# Side-chain replacements in a minibinder against an HTH cro/C1-type protein

The target was an HTH cro/C1-type domain-containing protein from Bacillota.

Target sequence: MDKEQLRIQVAEKIKLIRVEYGYTQSKMAEVLGLSKKTLVQIEKGRTIAGWTTVVAVCALFQDSEVLKGVLGDAPLEIAETIAHHQVERPVGKTLGGKVWWTTLKEKEGFLLQQNMISKHYRIIDDQFDRWFSTFEEGEAYKRFEELDK

Starting binder: SYTFEDLKKFVTDNLSEKGKDIFFSLWDGMLEENFSYFDPDDEEFQKRLRKLIKLAMKIAKAILKKEQQ

Structure prediction before any mutation:
């Protein structure tokens, strides 16, 4: 299952999850960090829930019987597993134009990067797998230097 | 409302290594989805960031609650 498949399957169940919890559309939108208009469009099938909404559903409705029926007993672990593979490419320009990562250090097969918005750090490899992330600069550099071990 | 520093402190101080790994695995995509540009002086950028931080705090708290079960 990939990110797109997860988004589709979760989006199809958002209304049923809301009904399961007895929430109004206004309450559900508040819980998920959406406008009511956006939630209505998702429930009508007029738009597919984005990644942020899918993550919120998996984290905040982990005990939903509807959600478990789609993803099994550990919905948040499913979302984590899908997100772990193939982080967005860390390019300076071109691939979609959304470059929010600055490369701070480089060694064979690894990059240490900092996010321009959140200022958090990550270490990725040349397969674009994420090895480590932190908000703490010292921890990021220490872990990066230890990689040849 | 929560600040970015509140989120940093919560994640750093409260989540286990596994909990942090879950949070960060999900967080990168949330940032990329919600921002088409970076302009910290833009009011609309700041409004979007505040909404995302509020949601991220809920998610981090849900991760912590699951760890305690």
């Amino acid at each position: 299952m990939d990110k797109e498949q997860l988004r589709i399957q979760v989006a199809e169940k958002i209304k049923l999850i809301r009904v399961e919890y007895g929430y109004t559309q206004s309450k559900m939108a508040e819980v998920l960090g959406l406008s009511k208009k956006t939630l209505v469009q998702i429930e009508k099938g007029r738009t597919i829930a984005g990644w942020t909404t899918v993550v919120a559903v998996c984290a905040l409705f982990q005990d939903s019987e509807v959600l478990k029926g789609v993803l099994g007993d550990a919905p948040l672990e499913i979302a984590e597993t899908i997100a772990h593979h193939q982080v967005e490419r860390p390019v300076g320009k071109t691939l979609g134009g959304k470059v929010w990562w600055t490369t701070l250090k480089e060694k064979e097969g690894f990059l240490l990067q900092q996010n321009m918005i959140s200022k958090h750090y990550r270490i990725i490899d040349d397969q674009f797998d994420r090895w480590f992330s932190t908000f703490e600069e010292g921890e990021a550099y220490k872990r990066f230097e230890e990689l040849d071990k | 409302s929560y600040t970015f520093e509140d989120l940093k402190k919560f994640v750093t101080d409260n989540l286990s290594e596994k909990g942090k790994d879950i949070f960060f695995s999900l967080w990168d995509g949330m940032l990329e989805e919600n921002f088409s540009y970076f302009d910290p002086d833009d009011e609309e950028f700041q409004k979007r960031l505040r909404k995302l931080i509020k949601l991220a705090m809920k998610i981090a708290k849900a991760i912590l609650k699951k760890e305690q079960q």

Both the structures and the effect of each sequence change were inferred by computation, not measured.

## Helix 2 and the target surface from E80 to F135

The first mutant carried W27L/E32P, and of the two, this mutant and the starting design, the better predicted binder was by far the starting design, which remained the reference (the best design so far). In binder helix 2, W27 had rested against target S118 and H120, and E32 against target E88. The mutant could not be placed reliably. Losing the large ring or putting proline in a helix could each have been responsible.

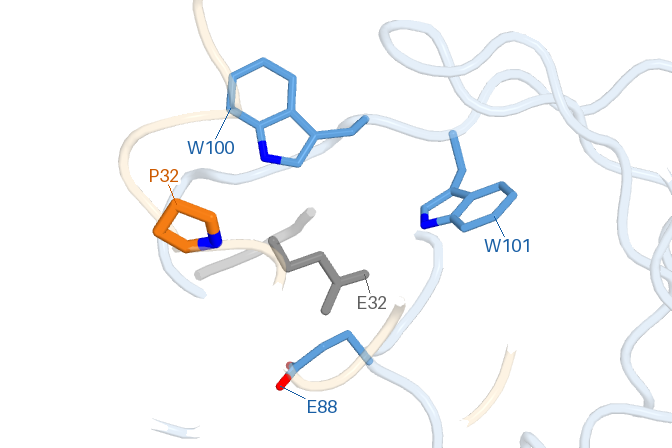
E32P overlaid on the earlier pose, with the old side chain in gray, the new one in orange, and target E88, W100 and W101 in blue. Only one of the repeated predictions is pictured each time, with dashes for its possible hydrogen bonds; some don't hold up in repeat predictions, and the text doesn't count them.

D21E, also in helix 2, was a predicted gain for binding and became the reference. Like the aspartate, the glutamate formed a salt bridge with target R130 while sitting near the negative charge of target E80. Elsewhere, binder K18 gained a salt bridge to target E80, and binder T12 a hydrogen bond to target E136. The longer side chain may have let its surroundings settle more favorably.

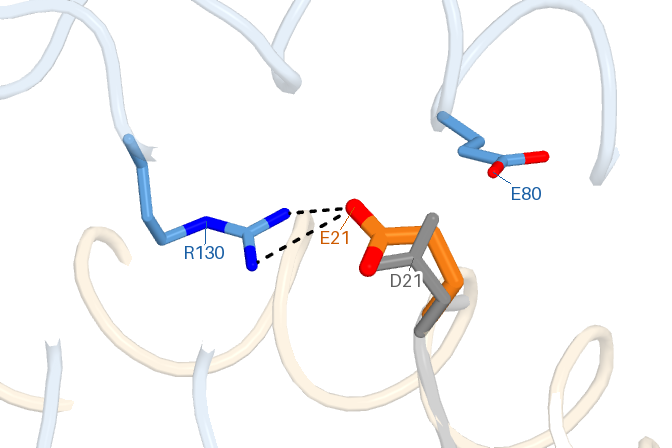
D21E beside target E80 and R130.

The L26Y/F38D change hurt predicted binding badly. Binder L26, in helix 2, had nestled among target W51, V55, L76 and A79, while F38 in the following loop lay against target M116 and I117. No dependable complex emerged. Both replacements brought polar groups to nonpolar surfaces, where shedding water is costly, but their effects could not be separated.

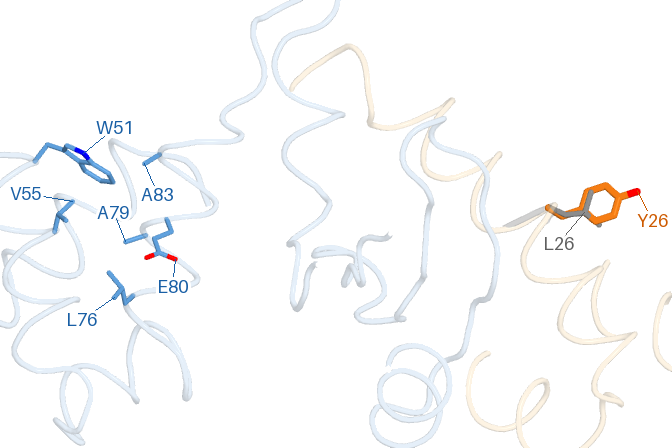
L26Y among target W51, V55, L76 and A79.

The F24W/K66Y mutant was expected to bind much less avidly than the reference. In helix 2, binder F24 had fitted against target H120, S133, T134 and F135, of which tryptophan kept only F135. In helix 3, the tyrosine touched target Q62 and D63 but lacked the lysine's salt bridge to D63. An oversized ring, the missing charge or both may have mattered.

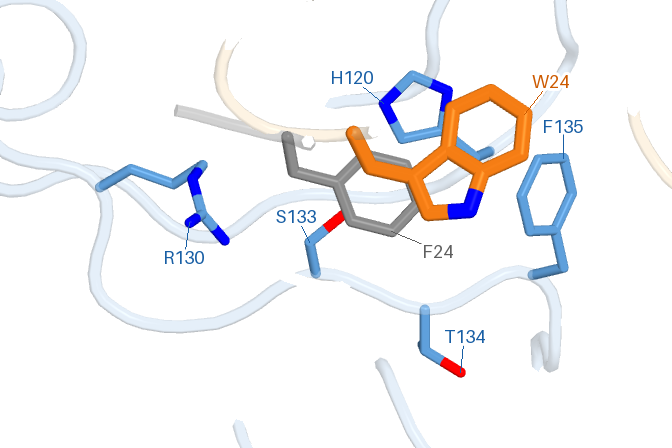
F24W with target H120, S133, T134 and F135.

The thing to know about F4M/E21S is that it strengthened the modelled interaction, and both replacements were carried forward. In helix 1, methionine kept the phenylalanine's contact with target S118, though not I117 in this model. Binder S21 gave up the salt bridge to target R130 and hydrogen-bonded to target E80 instead. Trading repulsion for a hydrogen bond was a plausible benefit, although neither replacement was tested alone.

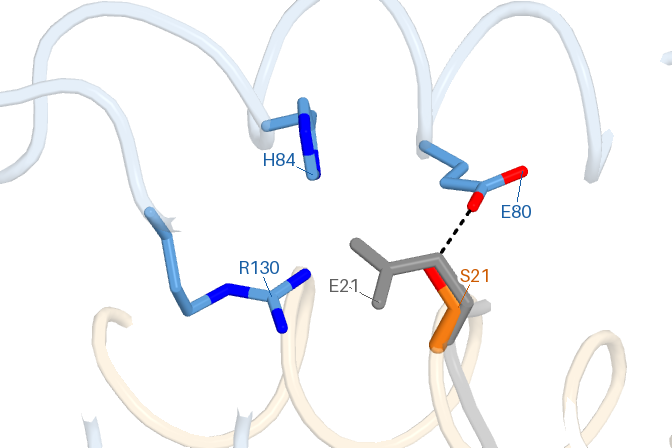
E21S near target E80, H84 and R130.

## Helix 2 and the target patch around W51

Between the reference and the L26F mutant, the better predicted binder was the mutant, which took over as the reference. The leucine had been touching target V55 and A79. Phenylalanine kept both and also reached target L76, while making a backbone hydrogen bond to target W51. Leucine had made those contacts in an earlier model, so the larger nonpolar ring probably restored a snug fit.

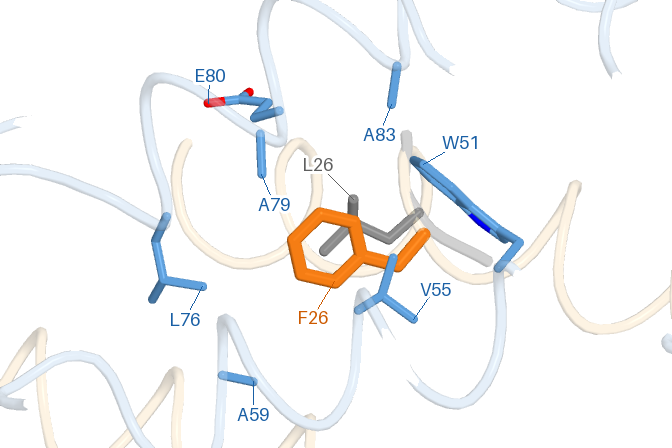
L26F surrounded by target W51, V55, L76 and A79.

E33D was a large loss for predicted binding. Near the end of helix 2, binder E33 had lain against target G50 and W51, hydrogen-bonding to the backbone of W51 and T52 and to the T52 side chain. Aspartate held on only to T52. Since the charge was unchanged, the likely problem was reach: the shorter side chain could not engage the whole site.

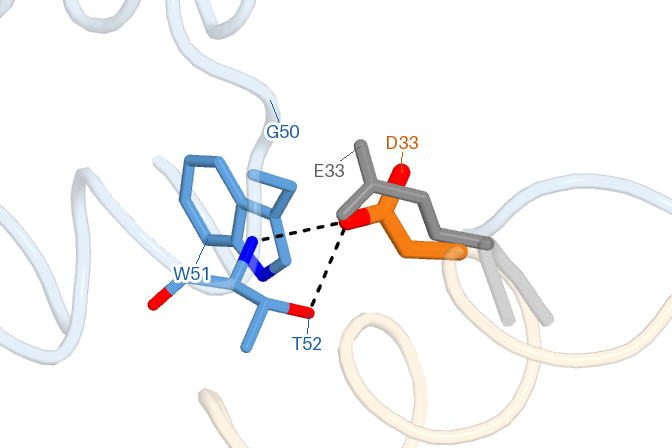
E33D next to target G50, W51 and T52.

The E32L/K66Q change sharply hurt computed binding. By this stage binder E32 leaned on target W100, hydrogen-bonded to W101 and formed a salt bridge with R122, while binder K66 touched target Q62. The mutant had no trustworthy placement. Leucine cannot make the glutamate's polar interactions, which made it a reasonable suspect, though the glutamine may have contributed.

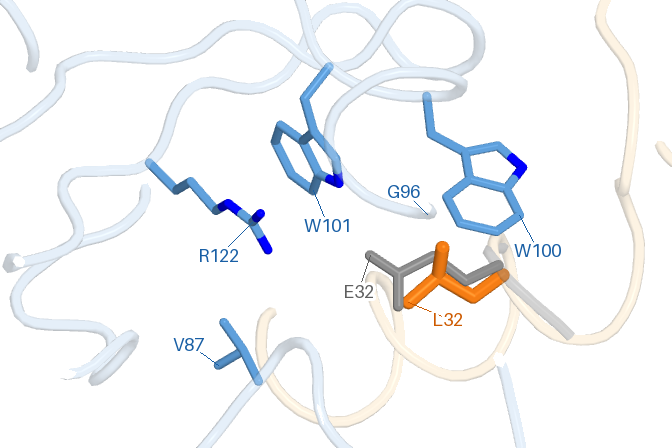
E32L superimposed on the earlier pose, with target W100, W101 and R122.

The S25D/E33D mutant was predicted to bind far less avidly than the reference. Binder S25 had sat against target E80 and H84, whereas D25 paired with target R130. The binder shifted, D33 found no stable partner, and binder K18 and S21 lost their bonds to target E80. E33D had already been damaging alone, so this pair said little about S25D itself.

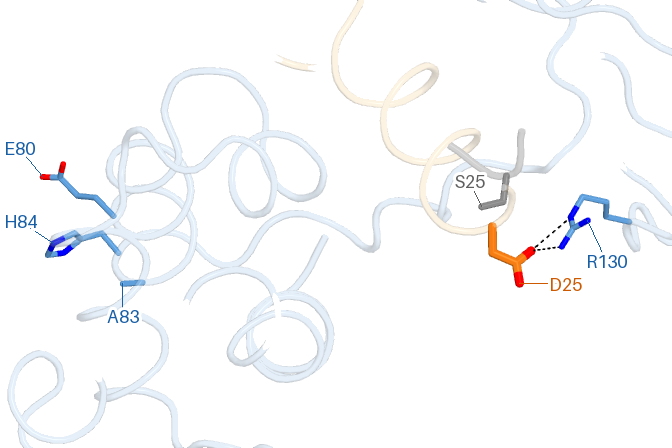
S25D with target E80, A83, H84 and R130.

## Helices 2 and 3 and the loop between them

The main point about M30I/L55W is that it greatly weakened the predicted interaction. Binder M30, in helix 2, had covered target T52 and V55, and L55, in helix 3, had met target A56. Neither new residue kept a consistent contact, and the binder moved. A branched isoleucine or a bulky tryptophan may have fitted poorly against this target helix.

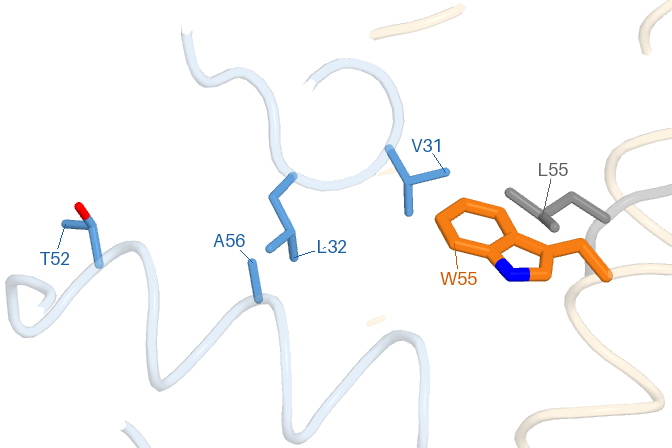
L55W facing target V31, L32, T52 and A56.

Of the reference and the F35Y mutant, the reference was by far the better predicted binder. In the loop after helix 2, binder F35 had touched target I117 and made a backbone hydrogen bond to target W100. Tyrosine lay against both residues but lacked that bond. The added hydroxyl may have nudged the loop, although such a small contact change did not explain so large a loss.

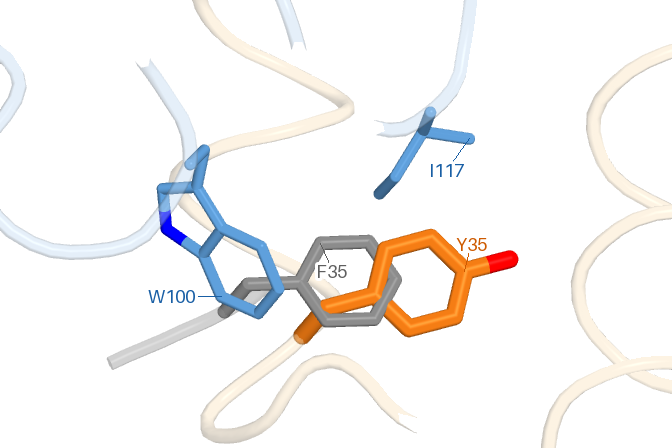
F35Y alongside target W100 and I117.

## The target strands around H120

F24I/D28A, both in helix 2, was a heavy loss for modelled binding, and the mutant could not be positioned with confidence. Binder F24 had spanned target H120 and S133 through F135. Binder D28 had touched target W101, hydrogen-bonded to H120 and formed salt bridges with R122 and R130. The pair removed a flat ring and a well-connected charge together, so neither could be singled out.

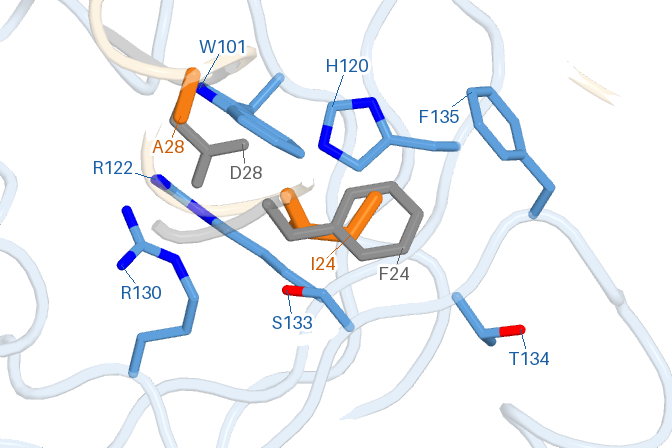
F24I/D28A overlaid on the earlier pose, with target W101, H120, R122, R130 and F135.

The W27F change was about neutral for predicted binding, and the reference kept its tryptophan. Phenylalanine met target S118 and H120 just as the larger ring had. That suggested a smaller aromatic face was enough here, with no need for the indole nitrogen.

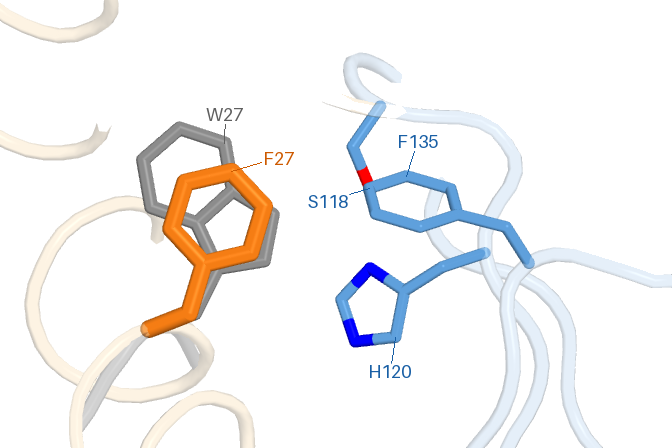
W27F near target S118, H120 and F135.

The F24Q mutant was expected to bind much less avidly than the reference. The phenylalanine had been seated against target H120, S133, T134 and F135, but glutamine yielded no reliable complex. A flexible, polar amide was presumably a poor substitute for the ring. Alongside the paired mutants carrying tryptophan or isoleucine, this pointed to a site sensitive to shape as well as hydrophobicity.

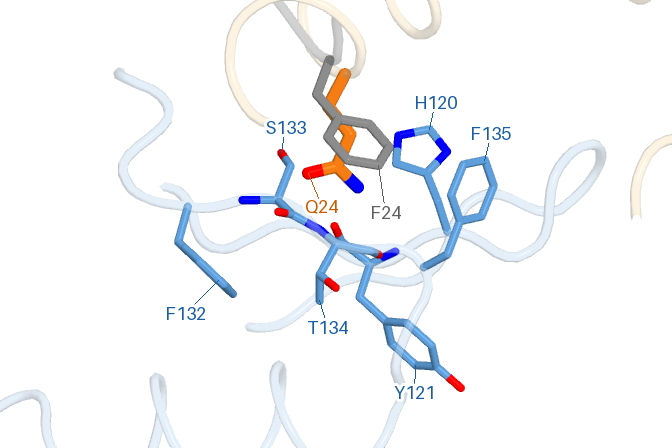
F24Q laid over the earlier pose, with target H120, S133, T134 and F135.

## Polar side chains along the binder helices

What stood out about S25D/K58I was that it severely weakened the computed interaction. Binder D25 again exchanged the serine's contacts with target E80 and H84 for a salt bridge to R130, and the binder shifted. In helix 3, K58 had hydrogen-bonded to the backbone of target E30 and V31. Isoleucine, with no side-chain donor, made no lasting contact.

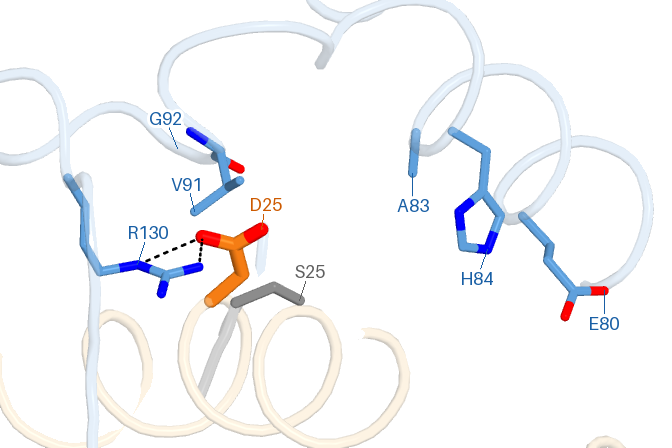
S25D, from the S25D/K58I mutant, with target E80, H84 and R130.

Between the reference and S25D alone, the better predicted binder was the reference, by a wide margin. The aspartate still paired with target R130, but the binder moved, and its S21, I22 and F26 lost interactions with target E80, L76 and W51, respectively. Repulsion from E80 and attraction to R130 probably pulled helix 2 out of place. This replacement was therefore enough to cause a large predicted loss, despite adding a salt bridge.

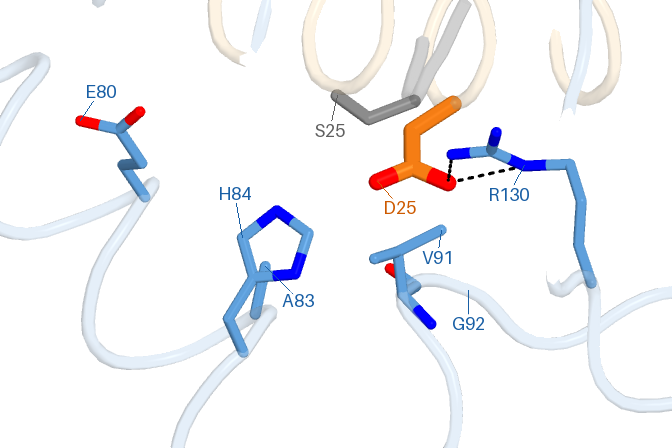
S25D alone, beside target E80, A83, H84 and R130.

K8T, in helix 1, was binding-neutral in the prediction and was not carried forward. Threonine touched target F135 as the lysine had, suggesting that this contact needed no positive charge. Binder M4 also reached F135, while binder T12, E32 and F35 lost hydrogen bonds, with no clear net effect.

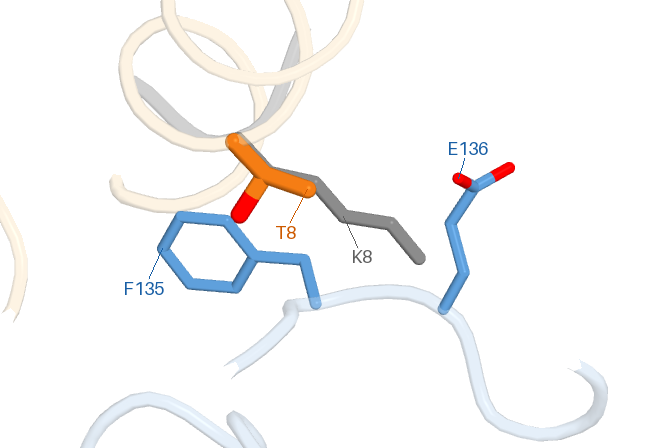
K8T next to target F135 and E136.

The E33H/F45V change hurt predicted binding greatly and left no credible placement. Binder E33 had been hydrogen-bonded to target W51 and T52, and F45, in helix 3, had rested on target I117. Histidine is a poor mimic of a carboxylate and valine has less reach than phenylalanine, so either could have contributed.

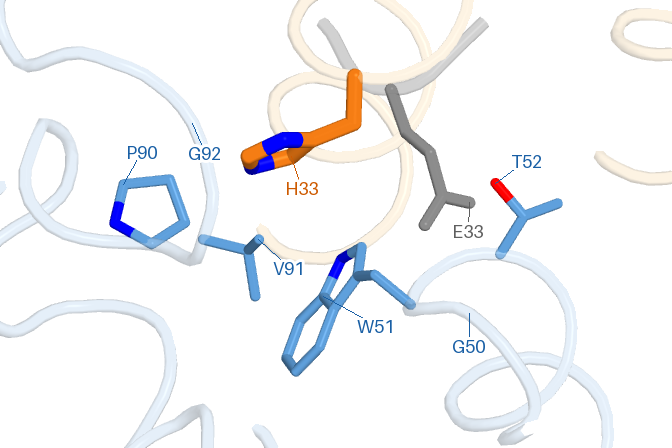
E33H superimposed on the earlier pose, with target G50, W51 and T52.

## The interface as a whole

The best design carried F4M/D21S/L26F relative to the start and was predicted to bind far better than it.

Final binder: SYTMEDLKKFVTDNLSEKGKSIFFSFWDGMLEENFSYFDPDDEEFQKRLRKLIKLAMKIAKAILKKEQQ

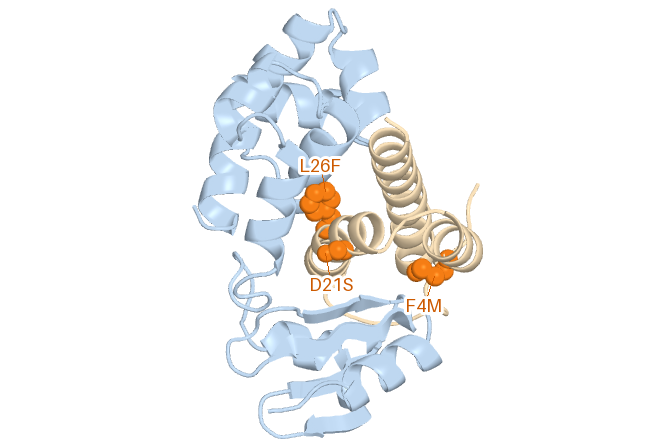
The whole final complex, with the target in pale blue, the binder in pale orange and the side chains that differ from the start as orange spheres.

The predictions favored an interface carried mainly by binder helix 2. Single replacements gave the clearest preferences: phenylalanine at 24 against target H120 and S133 through F135, phenylalanine over leucine at 26 against target V55, L76 and A79, and a glutamate at 33 long enough to reach the backbone of target W51 and T52. Loop position 35 favored phenylalanine over tyrosine, whereas 27 accepted tryptophan or phenylalanine, and 8 accepted lysine or threonine.

Near target E80, the favored design had small, neutral serines at binder positions 21 and 25, with firmer evidence for 25. Paired replacements gave more tentative support for keeping binder D28 and E32 acidic near target R122, a hydrogen-bond donor at binder 58, and the nonpolar binder residues M30, F38, F45 and L55.

The predictions argued against aspartate at 25 or 33 and glutamine at 24. Less certainly, they also disfavored proline within helix 2, tryptophan at 24 or 55, and polar groups facing the target's nonpolar patches.